The surface covered by this nanobody, on a putative quinol monooxygenase from Anaerotignum, comprised a helical stretch bearing charged and hydrophobic side chains, together with neighbouring strands and a loop. All structures and changes in binding described here were computed predictions, not measurements.

Target sequence: MVVLIAKNTVKEGLQQEFLKLAKEMTVKTRQEKGCISYDLASDQSDAQVFYFIEKYQDEKAVEFHRATEYFRTLVPQIGALRVKPSEVSTCTVVE

Starting nanobody: EVQLVESGGGVVQPGGSLRLSCAASGSISGIHIMAWYRQAPGKQRELVALITKSGIINSADSVKGRFTISRVNAKDTVYLQMNSLRPEDTALYYCYMEDGTIYDFDEYWGQGTLVTVSS

Residues were numbered sequentially along each chain. The binder's CDR1 and CDR2 lay against the target's helical stretch, while CDR3 also reached the strands and loop. Every mutation was made in the binder, on the best design so far.

The first mutant, Tyr103→Arg, replaced a CDR3 tyrosine that contacted target Ala6, Glu54, Phe71 and Val75 and hydrogen-bonded to Glu54, His65 and, through its backbone, Arg82. It was predicted to underperform the starting design. No reliable pose emerged, perhaps because a flexible cation suited this partly hydrophobic pocket poorly.

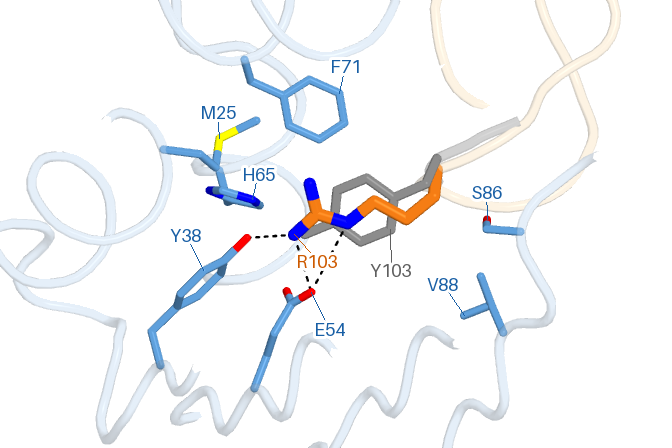
Tyr103→Arg near target Glu54, His65 and Phe71, with the old side chain gray, the new orange and target residues blue. Throughout, dashed lines are the polar contacts of just the one model drawn; the discussion ignores those that don't recur across predictions.

Asp104→Val removed a CDR3 aspartate that formed a salt bridge with target Arg82, touched Pro85 and hydrogen-bonded to Ser86. Modelling suggested that the binder retained its affinity, and the mutation was not adopted. Valine found no stable partner, but the pose shifted, and new contacts, including binder Leu47 against target Arg72, may have compensated.

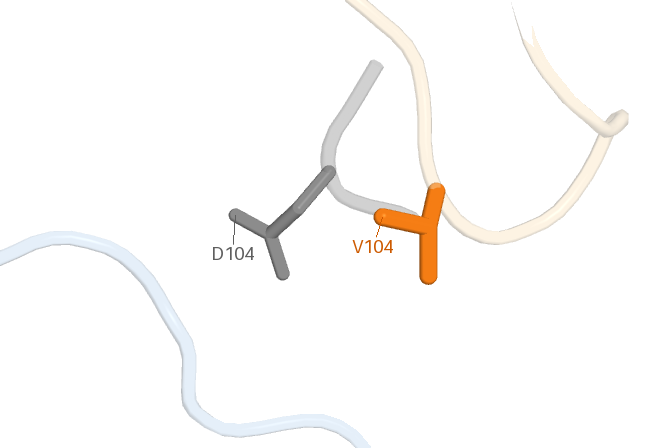
Asp104→Val, with the old binder superposed on the new pose.

Ser54→Lys + Ile102→Arg + Tyr103→Phe altered a CDR2 serine bonded to target Glu63, a CDR3 isoleucine against target Leu4, Arg66 and Phe71, and the pocket tyrosine. The combination was predicted to be highly detrimental to binding. The binder could not be placed reliably, and no single mutation could be blamed.

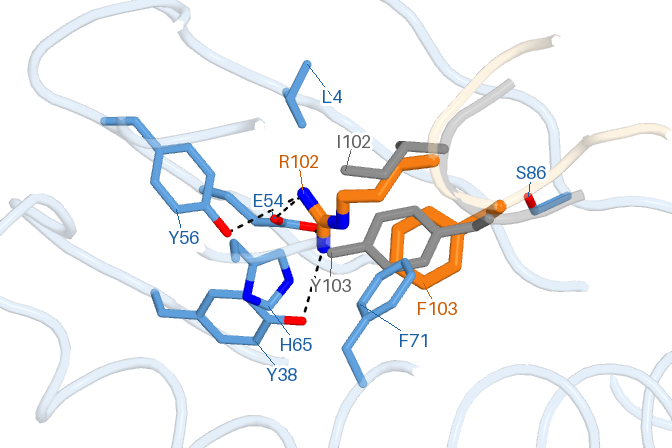
Tyr103→Phe and Ile102→Arg near target Leu4, Glu54, His65 and Phe71.

Thr101→Asn changed a CDR3 residue that only grazed target Arg66. Predicted binding was better than that of the starting design, and the mutation was kept. The asparagine hydrogen-bonded to the backbone of target Ser86 and rested against Val88, probably giving CDR3 an additional anchor through its longer polar side chain.

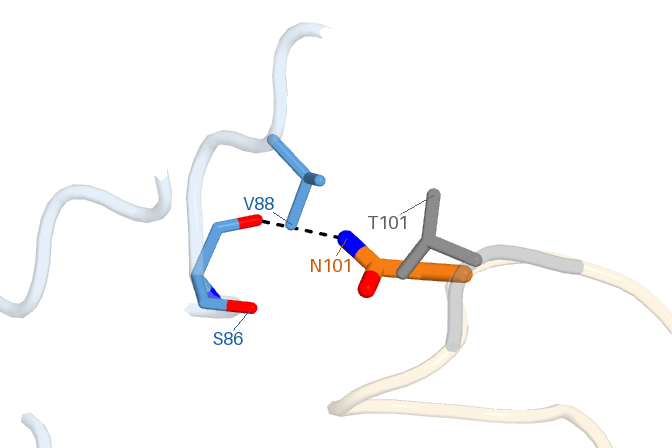
Thr101→Asn beside target Ser86 and Val88.

His32→Asn + Ile33→Leu + Phe105→Pro changed two CDR1 residues lying against target Arg66 and a CDR3 residue touching target Val75. The predicted effect was to strengthen binding, and all three were carried forward. Asn32 stayed on target Arg66 and Leu33 met Arg72, while Pro105 had no lasting contact and binder Tyr96 lost its hydrogen bond to Arg72. Better CDR1 fit or a stiffer CDR3 was plausible, but the contributions were not separated.

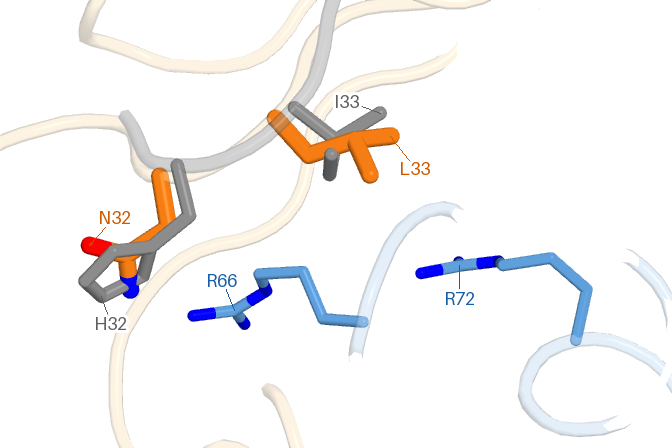
Ile33→Leu and His32→Asn beside target Arg66 and Arg72.

Asn32→Arg + Leu33→His + Ser54→Asp replaced residues contacting target Arg66, Arg72 and, for the serine, Lys60 and Glu63. When these were introduced, predicted binding was greatly weakened. No dependable pose was found, although like charges near target Arg66 and Glu63 may have been responsible.

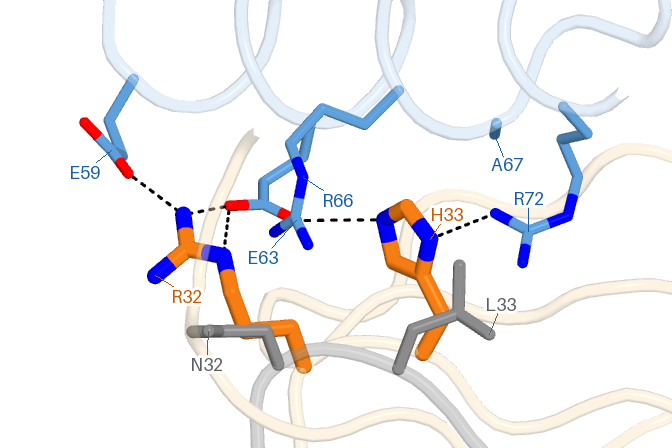
Leu33→His and Asn32→Arg near target Glu63, Arg66 and Arg72.

Gly55→Asp + Ile56→Thr + Glu98→Asp altered a non-contacting CDR2 glycine, an isoleucine against target Glu63 and Phe64, and a CDR3 glutamate bridging target Arg66 and Arg72. This mutant was predicted to fall far short of the best design so far. Asp55 made no contact, Thr56 kept only Phe64 and Asp98 only Arg72, suggesting that the smaller side chains engaged the helices less fully here.

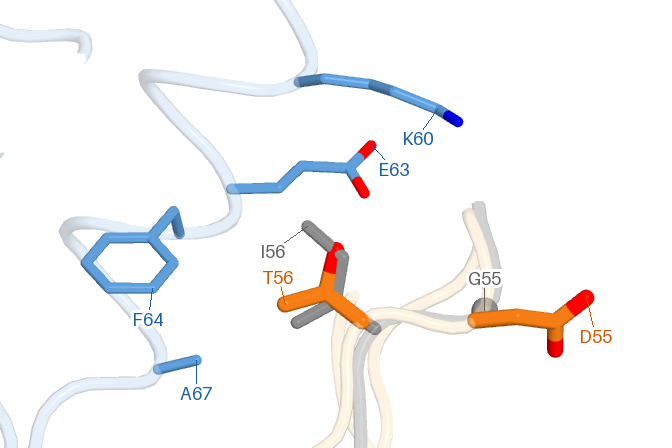
Ile56→Thr and Gly55→Asp near target Lys60, Glu63 and Phe64.

Asp104→Gly deleted the side chain that engaged target Arg82, Pro85 and Ser86. Modelling suggested a large loss of affinity. Glycine held no contact, binder Asn101 lost its bond to target Ser86, and binder Ile102 left target Phe71. Since valine had been tolerated, albeit in the starting design, added loop flexibility may have mattered alongside the lost charge.

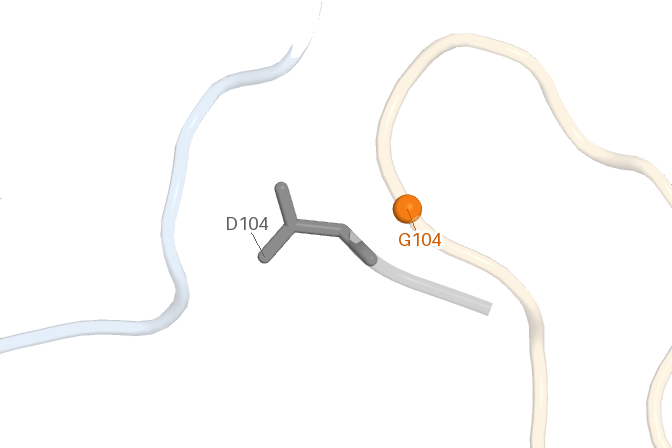
Asp104→Gly, with the old binder superposed on the new pose.

Ile102→Tyr enlarged the residue nestled against target Leu4, Arg66 and Phe71. It was predicted to be detrimental to binding. The tyrosine kept Leu4 and Arg66 but exchanged Phe71 for Val62, suggesting that the ring fitted this hydrophobic patch less well.

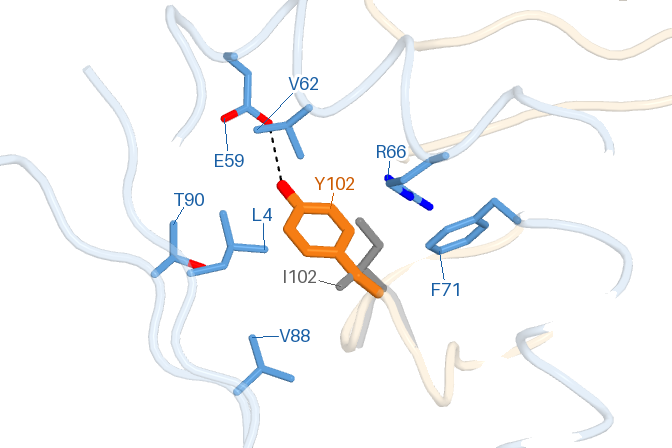
Ile102→Tyr among target Leu4, Val62, Arg66 and Phe71.

Leu33→Asp put a carboxylate where leucine had leaned on target Arg72. Predicted binding was far worse than that of the best design so far. Asp33 formed salt bridges with target Arg66 and Arg72, but binder Glu98 lost its bridge to Arg66. The acids probably competed, and the new ion pairs may not have repaid the cost of desolvation.

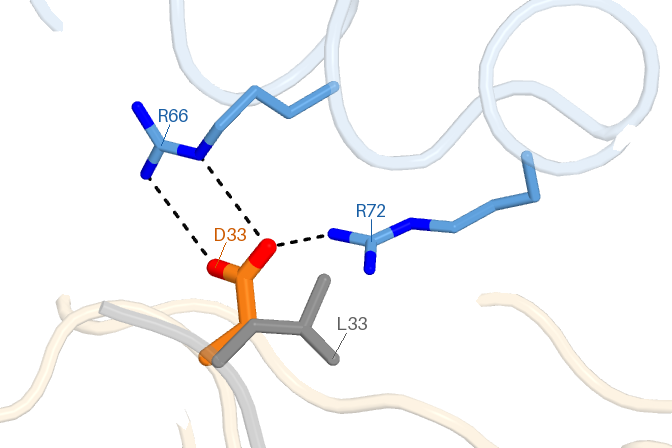
Leu33→Asp beside target Arg66 and Arg72.

Asn58→Thr + Glu98→Asp + Asp104→Leu changed a CDR2 residue bonded to the backbone of target Ala67 and both acids paired with target arginines. The predicted effect was to weaken binding severely. Thr58 kept its bond and Asp98 both salt bridges, whereas Leu104 merely brushed target Pro85 and Ser86, and CDR1 lost its arginine contacts. Those losses may have contributed, though no mutation was isolated.

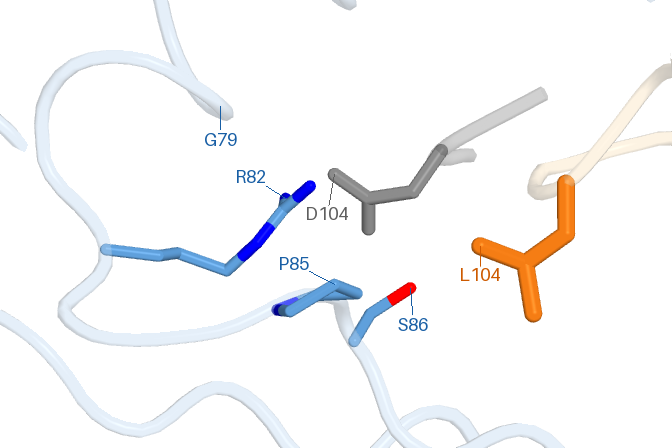
Asp104→Leu near target Arg82, Pro85 and Ser86.

Leu50→Asp replaced a CDR2 leucine resting on target Ala67 and Arg72. With this mutation introduced, predicted binding was much weaker. Asp50 formed a salt bridge with Arg72, but CDR1 lost its arginine contacts and binder Asn58 its bond to Ala67. Nonpolar packing again appeared more valuable than an extra ion pair.

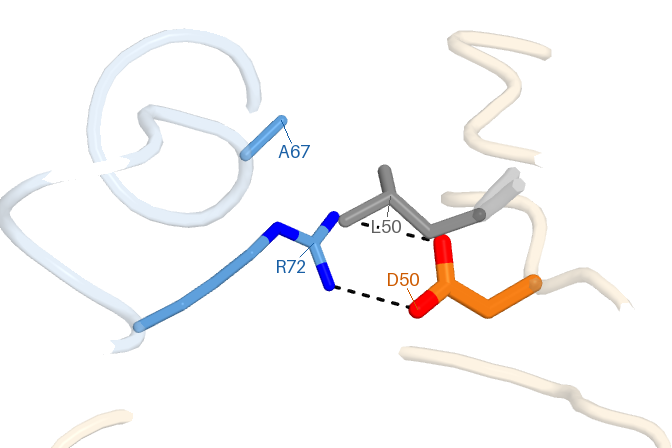
Leu50→Asp beside target Ala67 and Arg72.

Tyr103→Phe, now alone, removed just the hydroxyl from the residue bonded to target Glu54 and His65. The mutant was predicted to underperform the best design so far by a wide margin. The pose shifted and the ring moved to target Val2, Leu4, Val62 and Thr90, implying that the hydroxyl's hydrogen bonds had held it in the pocket.

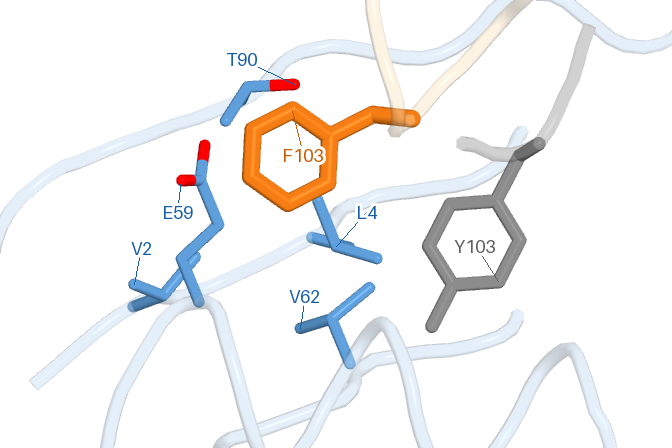
Tyr103→Phe near target Val2, Leu4, Val62 and Thr90, with the old binder superposed on the new pose.

Asn32→Asp + Leu33→Met + Leu50→Lys altered residues that together covered target Arg66, Ala67 and Arg72. Modelling suggested that the binder lost much of its affinity. In a shifted pose, Lys50 paired with target Glu63, Asp32 approached the like-charged target Glu59, and Met33 had no stable partner. The new charges may have pulled the binder out of register.

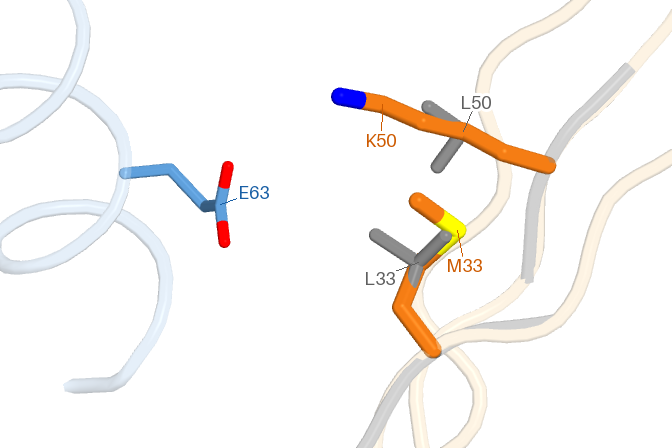
Leu50→Lys and Leu33→Met near target Glu63, with the old binder superposed on the new pose.

Leu33→Gln placed a neutral amide at the contact with target Arg72. It was predicted to be detrimental to binding. Gln33 lay against target Arg66 instead, and Arg72 lost both its contact with binder Leu50 and its salt bridge with binder Glu98. Leucine had probably helped to organise this cluster.

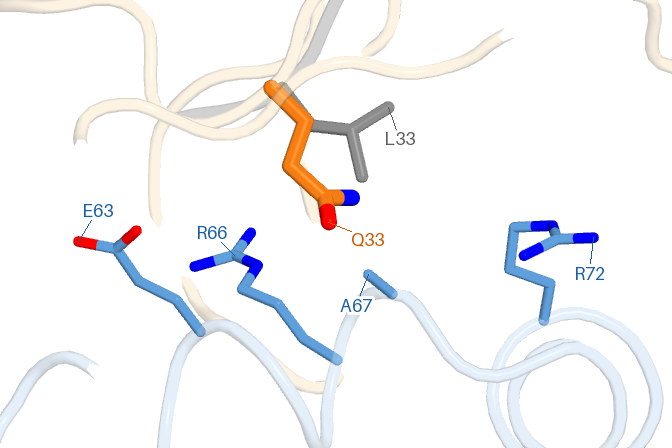
Leu33→Gln near target Arg66, Ala67 and Arg72.

Gly100→Arg + Ile102→Thr + Asp104→Tyr changed a CDR3 glycine that skimmed target Arg66, the isoleucine on the hydrophobic patch and the aspartate on the target's loop. Expected binding was far worse than that of the best design so far. Arg100 and Thr102 made no lasting contacts and Tyr104 touched only target Pro85, consistent with a loosened CDR3.

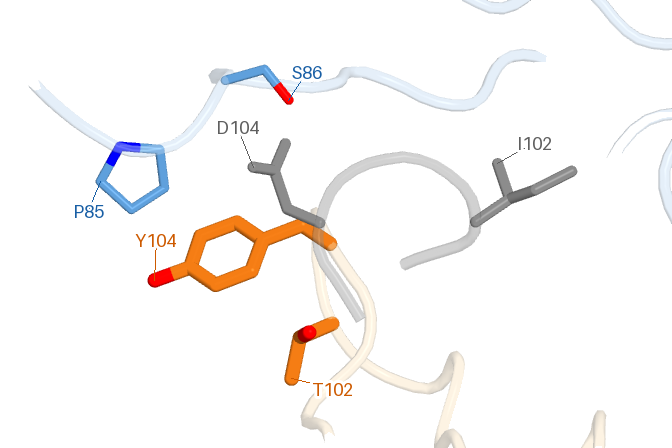
Asp104→Tyr and Ile102→Thr near target Pro85 and Ser86, with the old binder superposed on the new pose.

Leu50→Gly + Tyr96→Asp + Ile102→Gln replaced the leucine on target Ala67 and Arg72, a CDR3 tyrosine marginally touching Arg72, and the isoleucine on the hydrophobic patch. The computed effect was to weaken binding sharply. No trustworthy pose resulted, possibly because two nonpolar anchors were removed together.

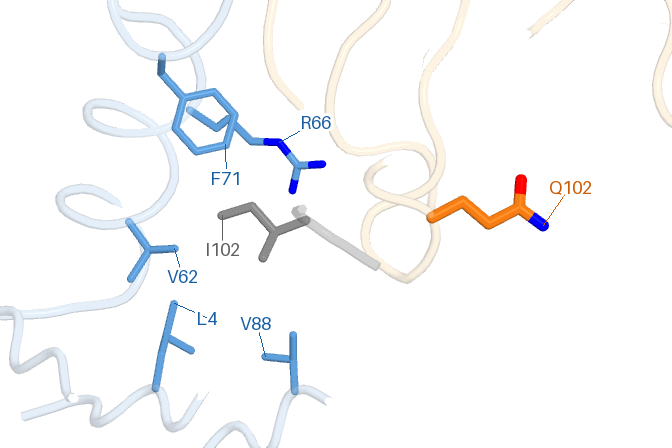
Ile102→Gln near target Leu4, Arg66 and Phe71, with the mutant superposed on the earlier pose.

Leu50→Asp + Gly55→Leu + Asn101→His altered the same leucine, the non-contacting CDR2 glycine and the asparagine on target Ser86 and Val88. When these were introduced, predicted binding was greatly weakened. The pose was uncertain, but Leu50→Asp had been very costly alone and could have sufficed.

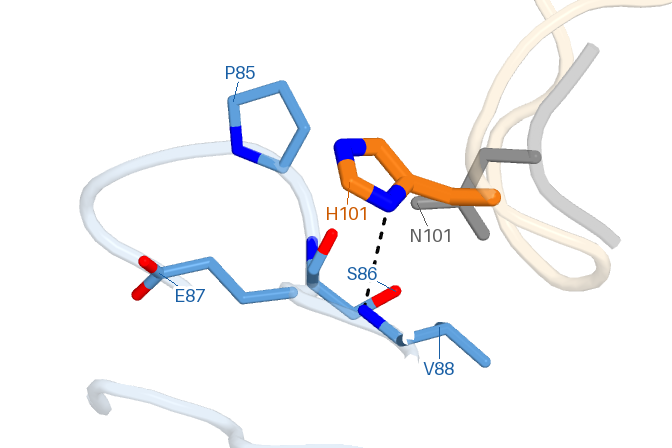
Asn101→His near target Pro85, Ser86 and Val88.

Gly55→Arg + Ile56→Asp + Asn101→Gln changed that glycine and asparagine again, along with the isoleucine on target Glu63 and Phe64. The mutant was predicted to underperform the best design so far. Gln101 still engaged target Ser86 and Val88, and Arg55 found no partner. Asp56 sat close to target Glu63, making repulsion and lost packing the likeliest causes.

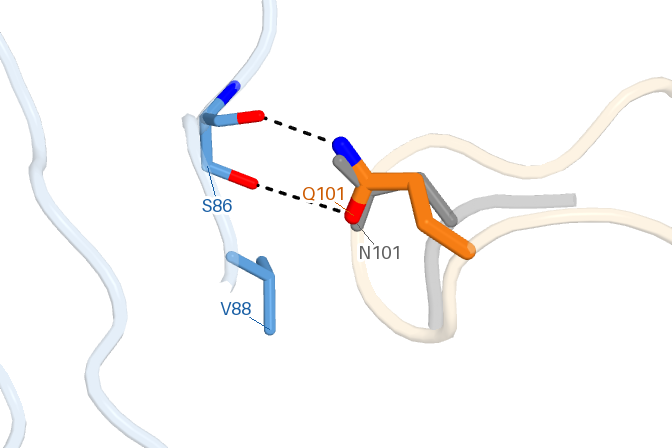
Asn101→Gln beside target Ser86 and Val88.

The best design overall carried His32→Asn + Ile33→Leu + Thr101→Asn + Phe105→Pro. It was predicted to bind far better than the starting nanobody, with moderate confidence in the modelled interface.

Final sequence: EVQLVESGGGVVQPGGSLRLSCAASGSISGINLMAWYRQAPGKQRELVALITKSGIINSADSVKGRFTISRVNAKDTVYLQMNSLRPEDTALYYCYMEDGNIYDPDEYWGQGTLVTVSS

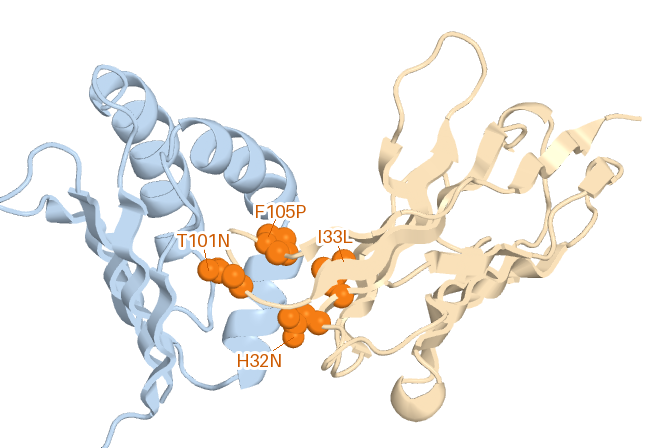
The final complex, with the target pale blue, the binder pale orange and the mutated side chains as orange spheres.

The predictions favoured a binder anchored through CDR3. This meant Tyr103 with its hydroxyl directed at target Glu54 and His65, aliphatic Ile102 on target Leu4 and Phe71, and an amide at position 101 reaching the backbone of target Ser86. Binder Glu98 paired with target Arg66 and Arg72, and binder Asp104 with target Arg82, although valine could replace that aspartate in the starting design. Along the helices, the preferred binder offered nonpolar Leu33, Leu50 and Ile56, with small hydroxyl residues at 52 and 54 bonding to target Glu63. The predictions disfavoured phenylalanine or arginine at binder position 103, a bulky ring at 102, glycine at 104, glutamine at 33, and acids at 33 or 50, even where these formed new salt bridges.